The target is a NusG-like N-terminal domain-containing protein from unclassified Acidobacteriota.

Target sequence: MTSFHWYAVRLRPRFERSVAFYLDRLCIEHFLPLQRFSRQSIRGIRSIELPLFPGVVFCNCDAQMRRSVMTIPGVLAFINVIAEQDIADLRRIVEAGCPVQSWPYTSQGATMTIEKGPLRGVKCIRQTASGTPRFIFSIHMLHRSLALKINHVSGIPYTRPRSKAG

Starting minibinder: MSDEDKIQEALEIIVYFAMKLEENGETLTKSDLSEDEKKDLEIFKKYLEELKGTDAYEDLMEDMEDLSEFYNLGDFYSLL

The predicted pose of the binder on its target:
Amino acid sequence: MTSFHWYAVRLRPRFERSVAFYLDRLCIEHFLPLQRFSRQSIRGIRSIELPLFPGVVFCNCDAQMRRSVMTIPGVLAFINVIAEQDIADLRRIVEAGCPVQSWPYTSQGATMTIEKGPLRGVKCIRQTASGTPRFIFSIHMLHRSLALKINHVSGIPYTRPRSKAG
Amino acid sequence: MSDEDKIQEALEIIVYFAMKLEENGETLTKSDLSEDEKKDLEIFKKYLEELKGTDAYEDLMEDMEDLSEFYNLGDFYSLL
Repeated sequence: MTSFHWYAVRLRPRFERSVAFYLDRLCIEHFLPLQRFSRQSIRGIRSIELPLFPGVVFCNCDAQMRRSVMTIPGVLAFINVIAEQDIADLRRIVEAGCPVQSWPYTSQGATMTIEKGPLRGVKCIRQTASGTPRFIFSIHMLHRSLALKINHVSGIPYTRPRSKAG
Repeated sequence: MSDEDKIQEALEIIVYFAMKLEENGETLTKSDLSEDEKKDLEIFKKYLEELKGTDAYEDLMEDMEDLSEFYNLGDFYSLL
């Protein structure tokens, strides 16, 4: 039985979609985390999707599949094995539509698990600040962090678009 | 190539550089960029110019404003 692991895969900029297309055709399980932004436009509701980790896709591979992935145009290298819990937590963040802010890599602080709302079960680092605490999701093997925009009491993501001055 | 495709690519370029700048701190300059990265900056400038005067340009500007909630875009502009 071959061993499957989740890997972060380094891509050329803007090759995320084309690589995901090839991974589908190769029947390789993968995860391309996207953040959706929606707003009212002069032409109706406008929705855009952008990679949470530009230049990165996650693939669940054995050794043979890793060799196949390296043949895809735009794939540069395998970065690291990623913990399955990090992949699962990231899926929860994405599926909840949780808005995030890019954040300096954070490895130290009070670790906790979110206990309420659609992100229940997600591991994060709580940073205490005057007033409202901040919740940082880190993927340590990727050296990347995201600040989660959630209500610290309810655990509900903030989803309201900003008002615009006319 | 449609105006929507140009907007999508421009936004992907912005997000890539915003993340790269954050990871490297604020010491990154044009001389630190790869040839592919320099080409992406030129593509961004090209699309801005091609979209000027259209509804799509207004959509792009508003999308960039919305992105500033989630990304520090100021450092990206210094690379242009």

Every structure and every shift in binding here is computed, not measured.

## Step 1: Position 62

With aspartate in place of the binder's Glu62, we'd expect binding on par with our template, the best design so far, which for now is the starting sequence. In helix 3, either acid rests against the target's Arg39 and forms a salt bridge with it. The shorter side chain apparently still reaches, but we keep the template.

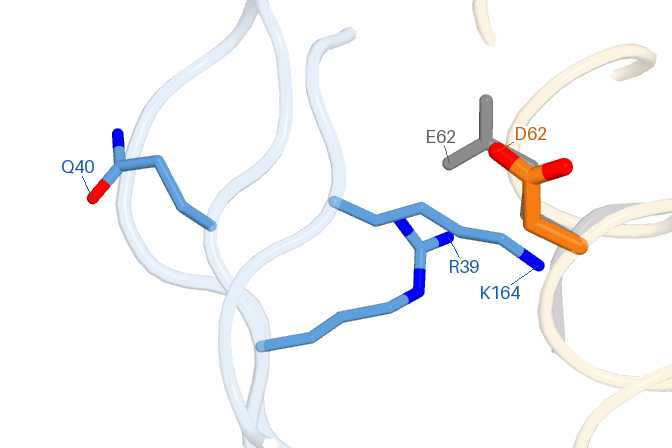
Aspartate in place of Glu62, with the old side chain gray, the new one orange, and target residues Arg39, Gln40 and Lys164 blue. The close-ups each come from a single predicted structure, whose polar contacts are dashed; only those that persist from model to model count as bonds in the text.

## Step 2: Positions 7 and 19

Now take leucine in place of Ile7 and asparagine in place of Met19, both in helix 1. Per the model, binding moves neither up nor down. Leucine keeps the contact with target Arg46, while asparagine stays against target Pro54 and adds a hydrogen bond to Arg144. A new hydrogen bond need not bring a net gain, and neither mutation is kept.

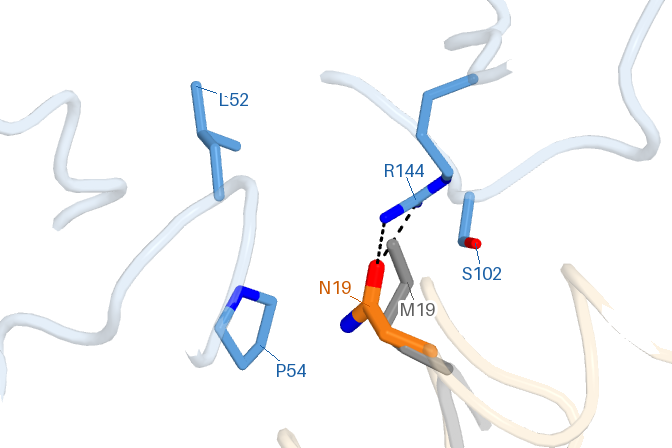
Asparagine in place of Met19, with target Pro54, Ser102 and Arg144.

## Step 3: Position 65

The variant with phenylalanine in place of Glu65 will presumably match the template in predicted binding. Helix 3 loses a salt bridge to target Lys164, and the ring finds no lasting partner. That bridge seems dispensable, and the template stays.

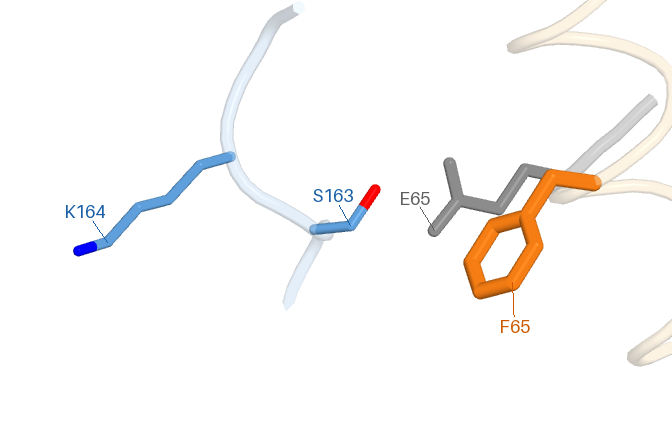
Phenylalanine in place of Glu65, with target Ser163 and Lys164.

## Step 4: Position 11

My guess, from the prediction, is that methionine in place of the binder's Leu11 leaves binding unchanged. Both side chains lie against the target's Ile48 and Leu50, and flexible, nonpolar methionine plausibly adapts to that greasy patch. We stay with leucine.

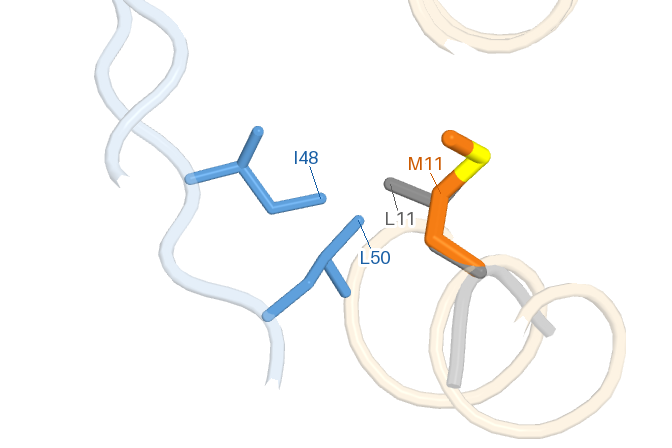
Methionine in place of Leu11, with target Ile48 and Leu50.

## Step 5: Position 11 again

With tyrosine in place of that same Leu11, we'd expect far weaker binding than the template's. The model cannot place this variant reliably, so we have no new contacts to read. Since methionine is tolerated, I infer that a rigid, hydroxyl-tipped ring fits poorly against target Ile48 and Leu50.

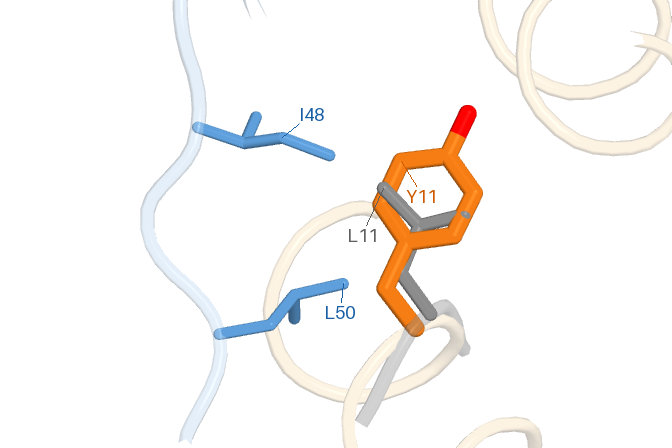
Tyrosine in place of Leu11, with target Ile48 and Leu50.

## Step 6: Positions 8 and 13

Next come tryptophan in place of Gln8 and aspartate in place of Ile13, both in helix 1. Modelled binding drops sharply, and no trustworthy bound structure emerges. In the template, Gln8 hydrogen-bonds to the backbone of target Glu49, and Ile13 leans on target Arg14. Added bulk at the first site or lost nonpolar surface at the second could be responsible; we can't separate them.

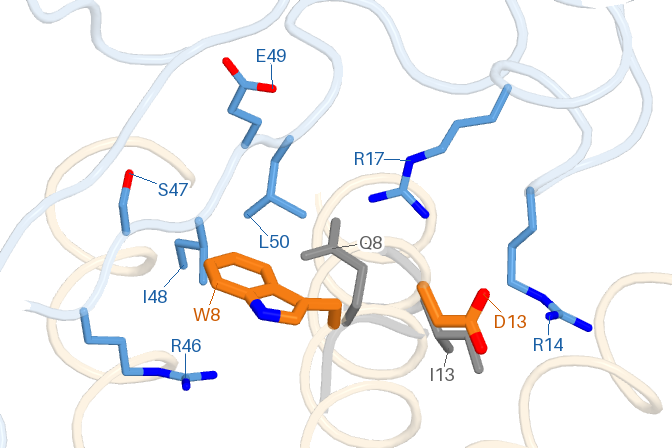
Tryptophan in place of Gln8 and aspartate in place of Ile13, overlaid on the template's pose, with target Arg14, Arg17 and Glu49.

## Step 7: Positions 16 and 59

The variant with arginine in place of Tyr16 and proline in place of Asp59 is predicted to bind far more weakly than the template. Its placement is uncertain, so consider what it gives up. Tyr16 covers target Pro13 and Pro54, while Asp59 pairs with target Arg39 and Arg46 and hydrogen-bonds to Ser41. Proline may distort helix 3, and arginine brings positive charge toward an arginine-rich surface. Either could hurt.

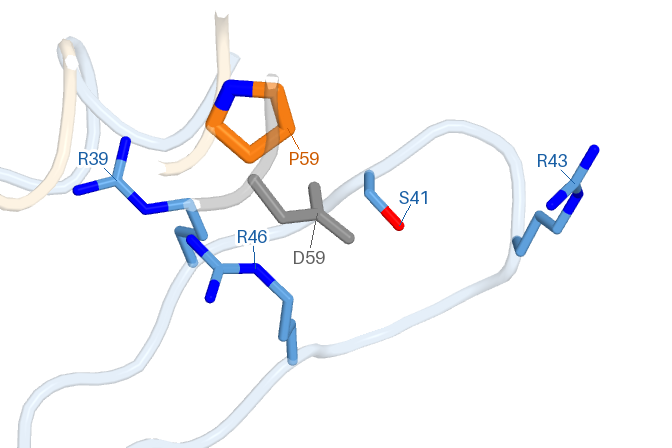
Proline in place of Asp59, with target Arg39, Ser41, Arg43 and Arg46.

## Step 8: Positions 22 and 63

What about serine in place of Glu22 and tyrosine in place of Asp63? My reading of the model is that binding holds level. Serine loses the hydrogen bonds to target Ser102 and Trp103 and only grazes that region. Tyrosine gives up salt bridges to target Arg39 and Arg46, settling against Phe37, Arg39 and Ile48. Its packing may offset the losses, but we keep neither mutation.

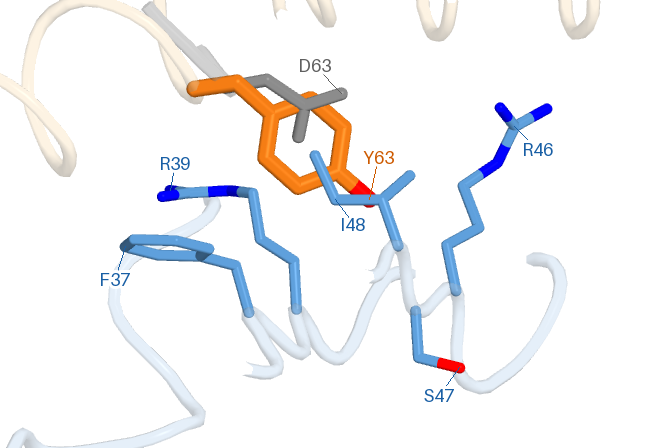
Tyrosine in place of Asp63, with target Phe37, Arg39, Arg46 and Ile48.

## Step 9: Positions 36 and 67

With methionine in place of Asp36 and phenylalanine in place of Leu67, we'd expect weaker binding than the template's. Methionine, in helix 2, touches target Arg12 but cannot replace the salt bridge to it. Phenylalanine, in helix 3, meets target Phe37 and Leu50 as leucine does. The cost could come from the lost charge, from crowding, or from both.

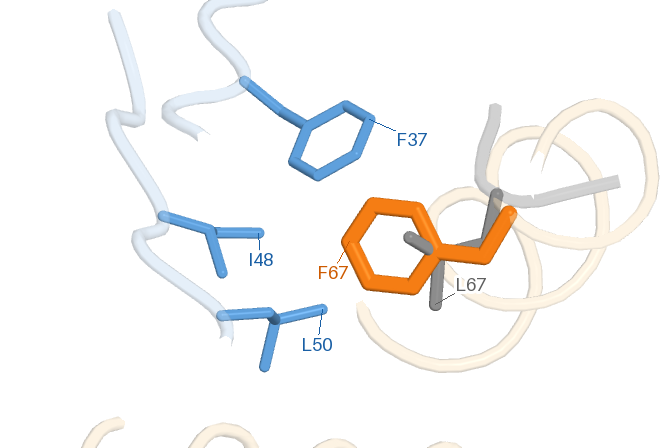
Phenylalanine in place of Leu67, with target Phe37, Ile48 and Leu50.

## Step 10: Positions 7 and 11

Back in helix 1, we have tyrosine in place of Ile7 and isoleucine in place of Leu11. Per the model, binding moves downward. Tyrosine merely brushes target Arg46, where Ile7 sits in the template, and the new Ile11 keeps target Leu50 but loses Ile48. The binder's Gln8 and Glu12 also lose their polar links to target Glu49 and Arg17, suggesting that the helix sits differently.

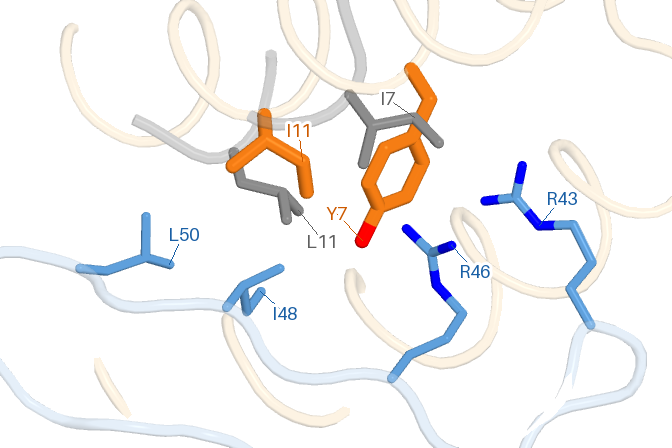
Tyrosine in place of Ile7 and isoleucine in place of Leu11, with target Arg46, Ile48 and Leu50.

## Step 11: Positions 19 and 22

The variant with glutamine in place of both Met19 and Glu22 will presumably bind more strongly than the template, going by the prediction. Gln19 stays against target Pro54 and adds a hydrogen bond to Ser102. Gln22 retains the hydrogen bonds to target Ser102 and the Trp103 backbone, and now also touches Pro104.

Long, neutral amides can pack while donating and accepting hydrogen bonds, which may suit this end of the target strand. We can't credit either mutation alone, and both enter the template.

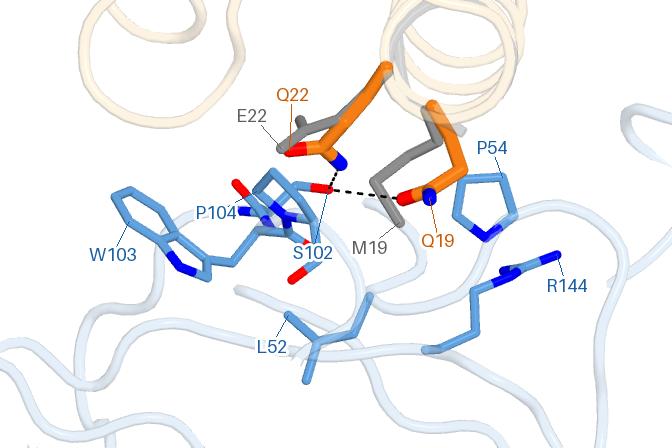
Glutamine in place of Met19 and Glu22, with target Pro54, Ser102, Trp103 and Pro104.

## Step 12: Positions 4 and 69

Take tyrosine in place of both Glu4 and Glu69. My guess, following the model, is that this weakens binding. Tyr4 lies against target Arg46 without the former salt bridge, and Tyr69 trades a backbone hydrogen bond with target Lys149 for contact with Pro161. Removing acids near a basic surface may be the problem. We keep the glutamates.

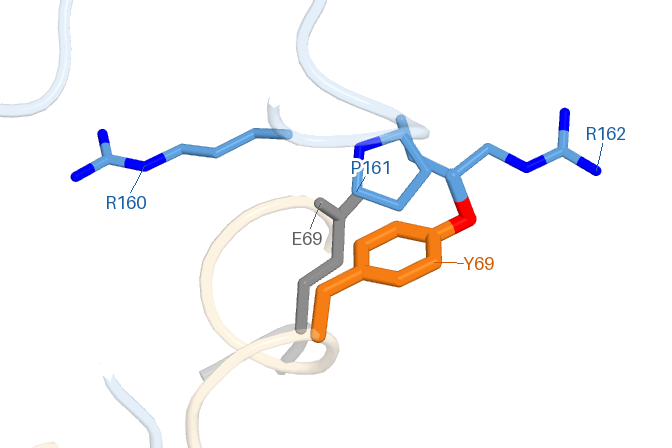
Tyrosine in place of Glu69, with target Arg160, Pro161 and Arg162.

## Step 13: Positions 23 and 40

With aspartate in place of Glu23 and methionine in place of Asp40, we'd expect binding similar to the template's. Asp23 preserves the salt bridge to target Arg144. Met40, in helix 2, exchanges a bridge to target Arg14 for nonpolar contact with Pro13, possibly an even trade. Neither goes forward.

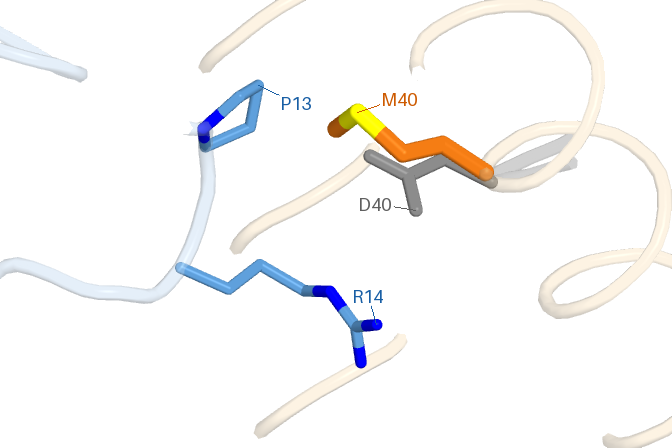
Methionine in place of Asp40, with target Pro13 and Arg14.

## Step 14: Positions 16 and 63

With phenylalanine in place of Tyr16 and alanine in place of Asp63, computed binding neither rises nor falls. Phenylalanine still covers target Pro13 and Pro54 and also reaches Gly55, so the hydroxyl looks optional. Alanine drops the bridges to target Arg39 and Arg46. As in step 8, Asp63 seems replaceable, though a partner mutation could mask a cost each time. The template stands.

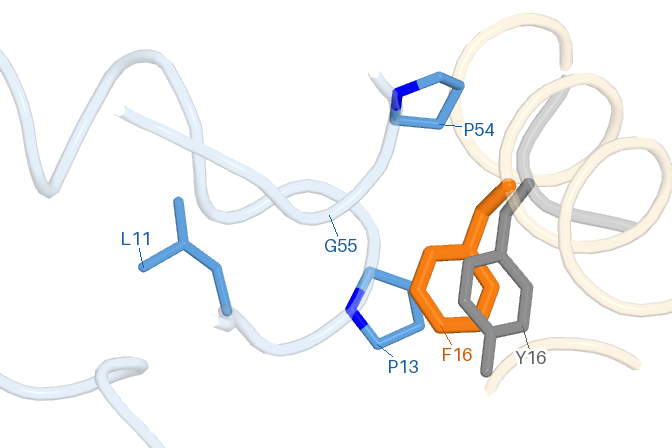
Phenylalanine in place of Tyr16, with target Pro13, Pro54 and Gly55.

## Step 15: Position 13

The variant with valine in place of Ile13 is predicted to bind about as well as the template. Valine is one carbon smaller but still rests on target Arg14, so a modest nonpolar side chain appears sufficient. We retain isoleucine.

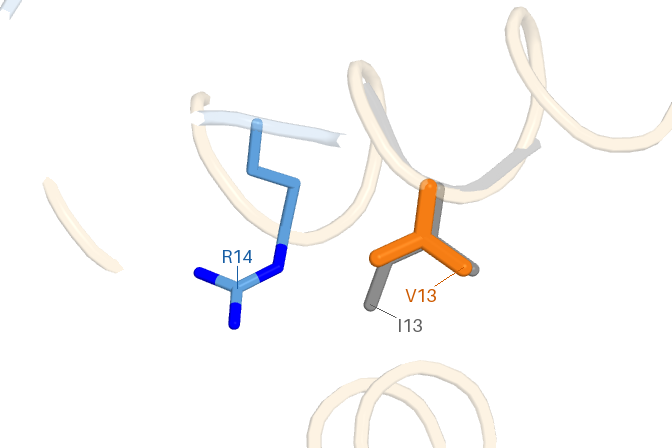
Valine in place of Ile13, with target Arg14.

## Step 16: Position 12

I'd guess from the prediction that alanine in place of Glu12 weakens binding. Alanine still touches target Arg14, but the salt bridge to Arg17 disappears, as does the hydrogen bond from binder Gln8 to target Glu49. This mutation comes alone, so we can say Glu12 matters in the model, probably through its charge and reach.

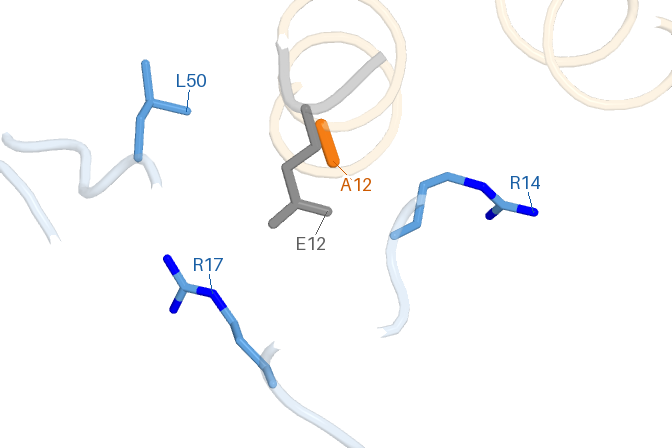
Alanine in place of Glu12, with target Arg14, Arg17 and Leu50.

## Step 17: Positions 12 and 16

With valine in place of Glu12 and isoleucine in place of Tyr16, we'd expect binding to fall below the template's. Valine contacts target Arg14 and Pro51 but cannot pair with Arg17, echoing the alanine result. Isoleucine keeps target Pro13 and Pro54, while nearby binder Gln19 switches its hydrogen bond from target Ser102 to the Leu52 backbone. The missing acid is a likely cause, though losing the ring may contribute.

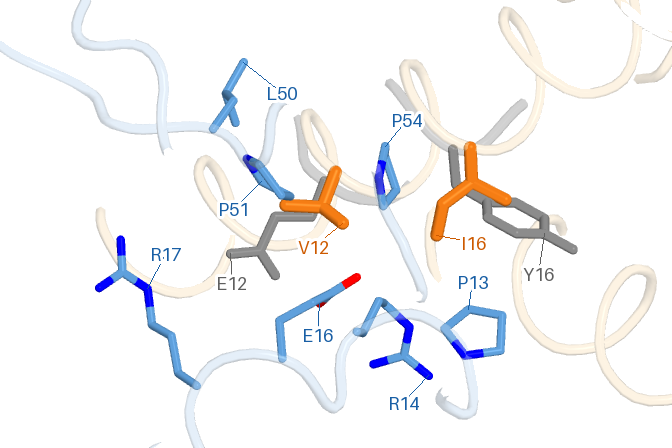
Valine in place of Glu12 and isoleucine in place of Tyr16, with target Pro13, Arg14, Arg17, Pro51 and Pro54.

## Step 18: Position 70

With histidine in place of Phe70, modelled binding moves upward from the template's. Either ring, in helix 3, lies against target Phe37, and the backbone hydrogen bond with Ser102 persists. Histidine gives up packing against target Pro99, Val100 and Arg160, but hydrogen-bonds to Gln35 and the Val100 backbone. A polar ring apparently satisfies groups that phenylalanine cannot, and the mutation joins the template.

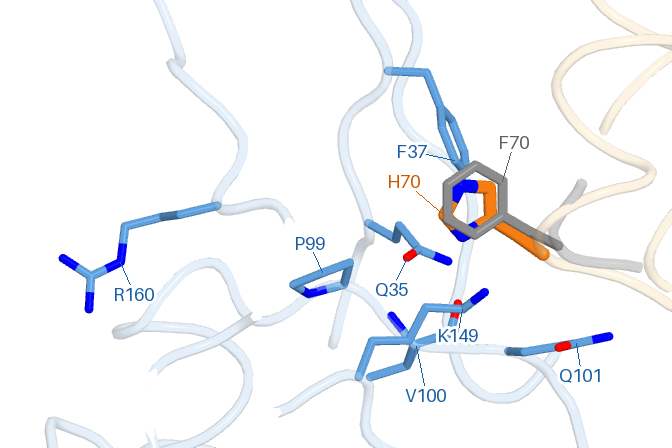
Histidine in place of Phe70, with target Gln35, Phe37, Pro99 and Val100.

## What this target wants

The best design overall has glutamine in place of Met19 and Glu22, and histidine in place of Phe70. It is predicted to bind far more strongly than the starting design, with a confidently modelled interface.

Final sequence: MSDEDKIQEALEIIVYFAQKLQENGETLTKSDLSEDEKKDLEIFKKYLEELKGTDAYEDLMEDMEDLSEHYNLGDFYSLL

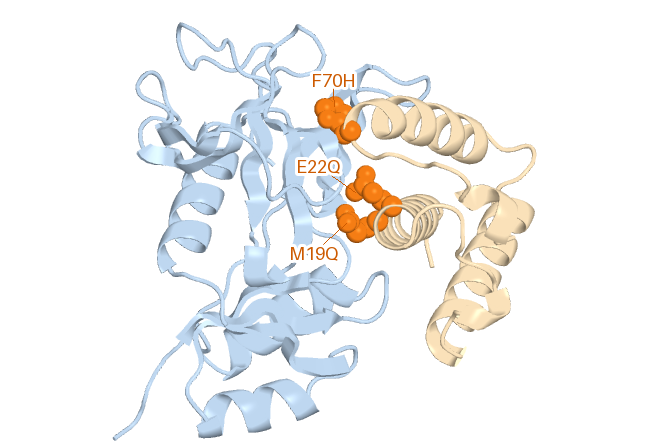
The whole final complex, with the target pale blue, the binder pale orange, and side chains that differ from the start as orange spheres.

The predictions favor a nonpolar core flanked by acids. On the binder, that means leucine or methionine at 11 against target Ile48 and Leu50, isoleucine or valine at 13, and tyrosine or phenylalanine at 16 over target Pro13 and Pro54. The best-supported acid is Glu12, facing target Arg17. The binder's Glu4, Asp36, Asp59 and Glu69, along with Gln8 and Leu67, also look worth keeping, though that evidence comes from paired mutations. Positions 62, 63 and 65 seem more forgiving.

The predicted gains come from side chains that both pack and hydrogen-bond: the glutamine pair at 19 and 22 near target Ser102, and histidine at 70 beside target Gln35, Phe37 and Val100.

The predictions argue against tyrosine at binder position 11 and against removing the acid at 12. They also strongly disfavor tryptophan at 8 combined with aspartate at 13, and arginine at 16 combined with proline at 59.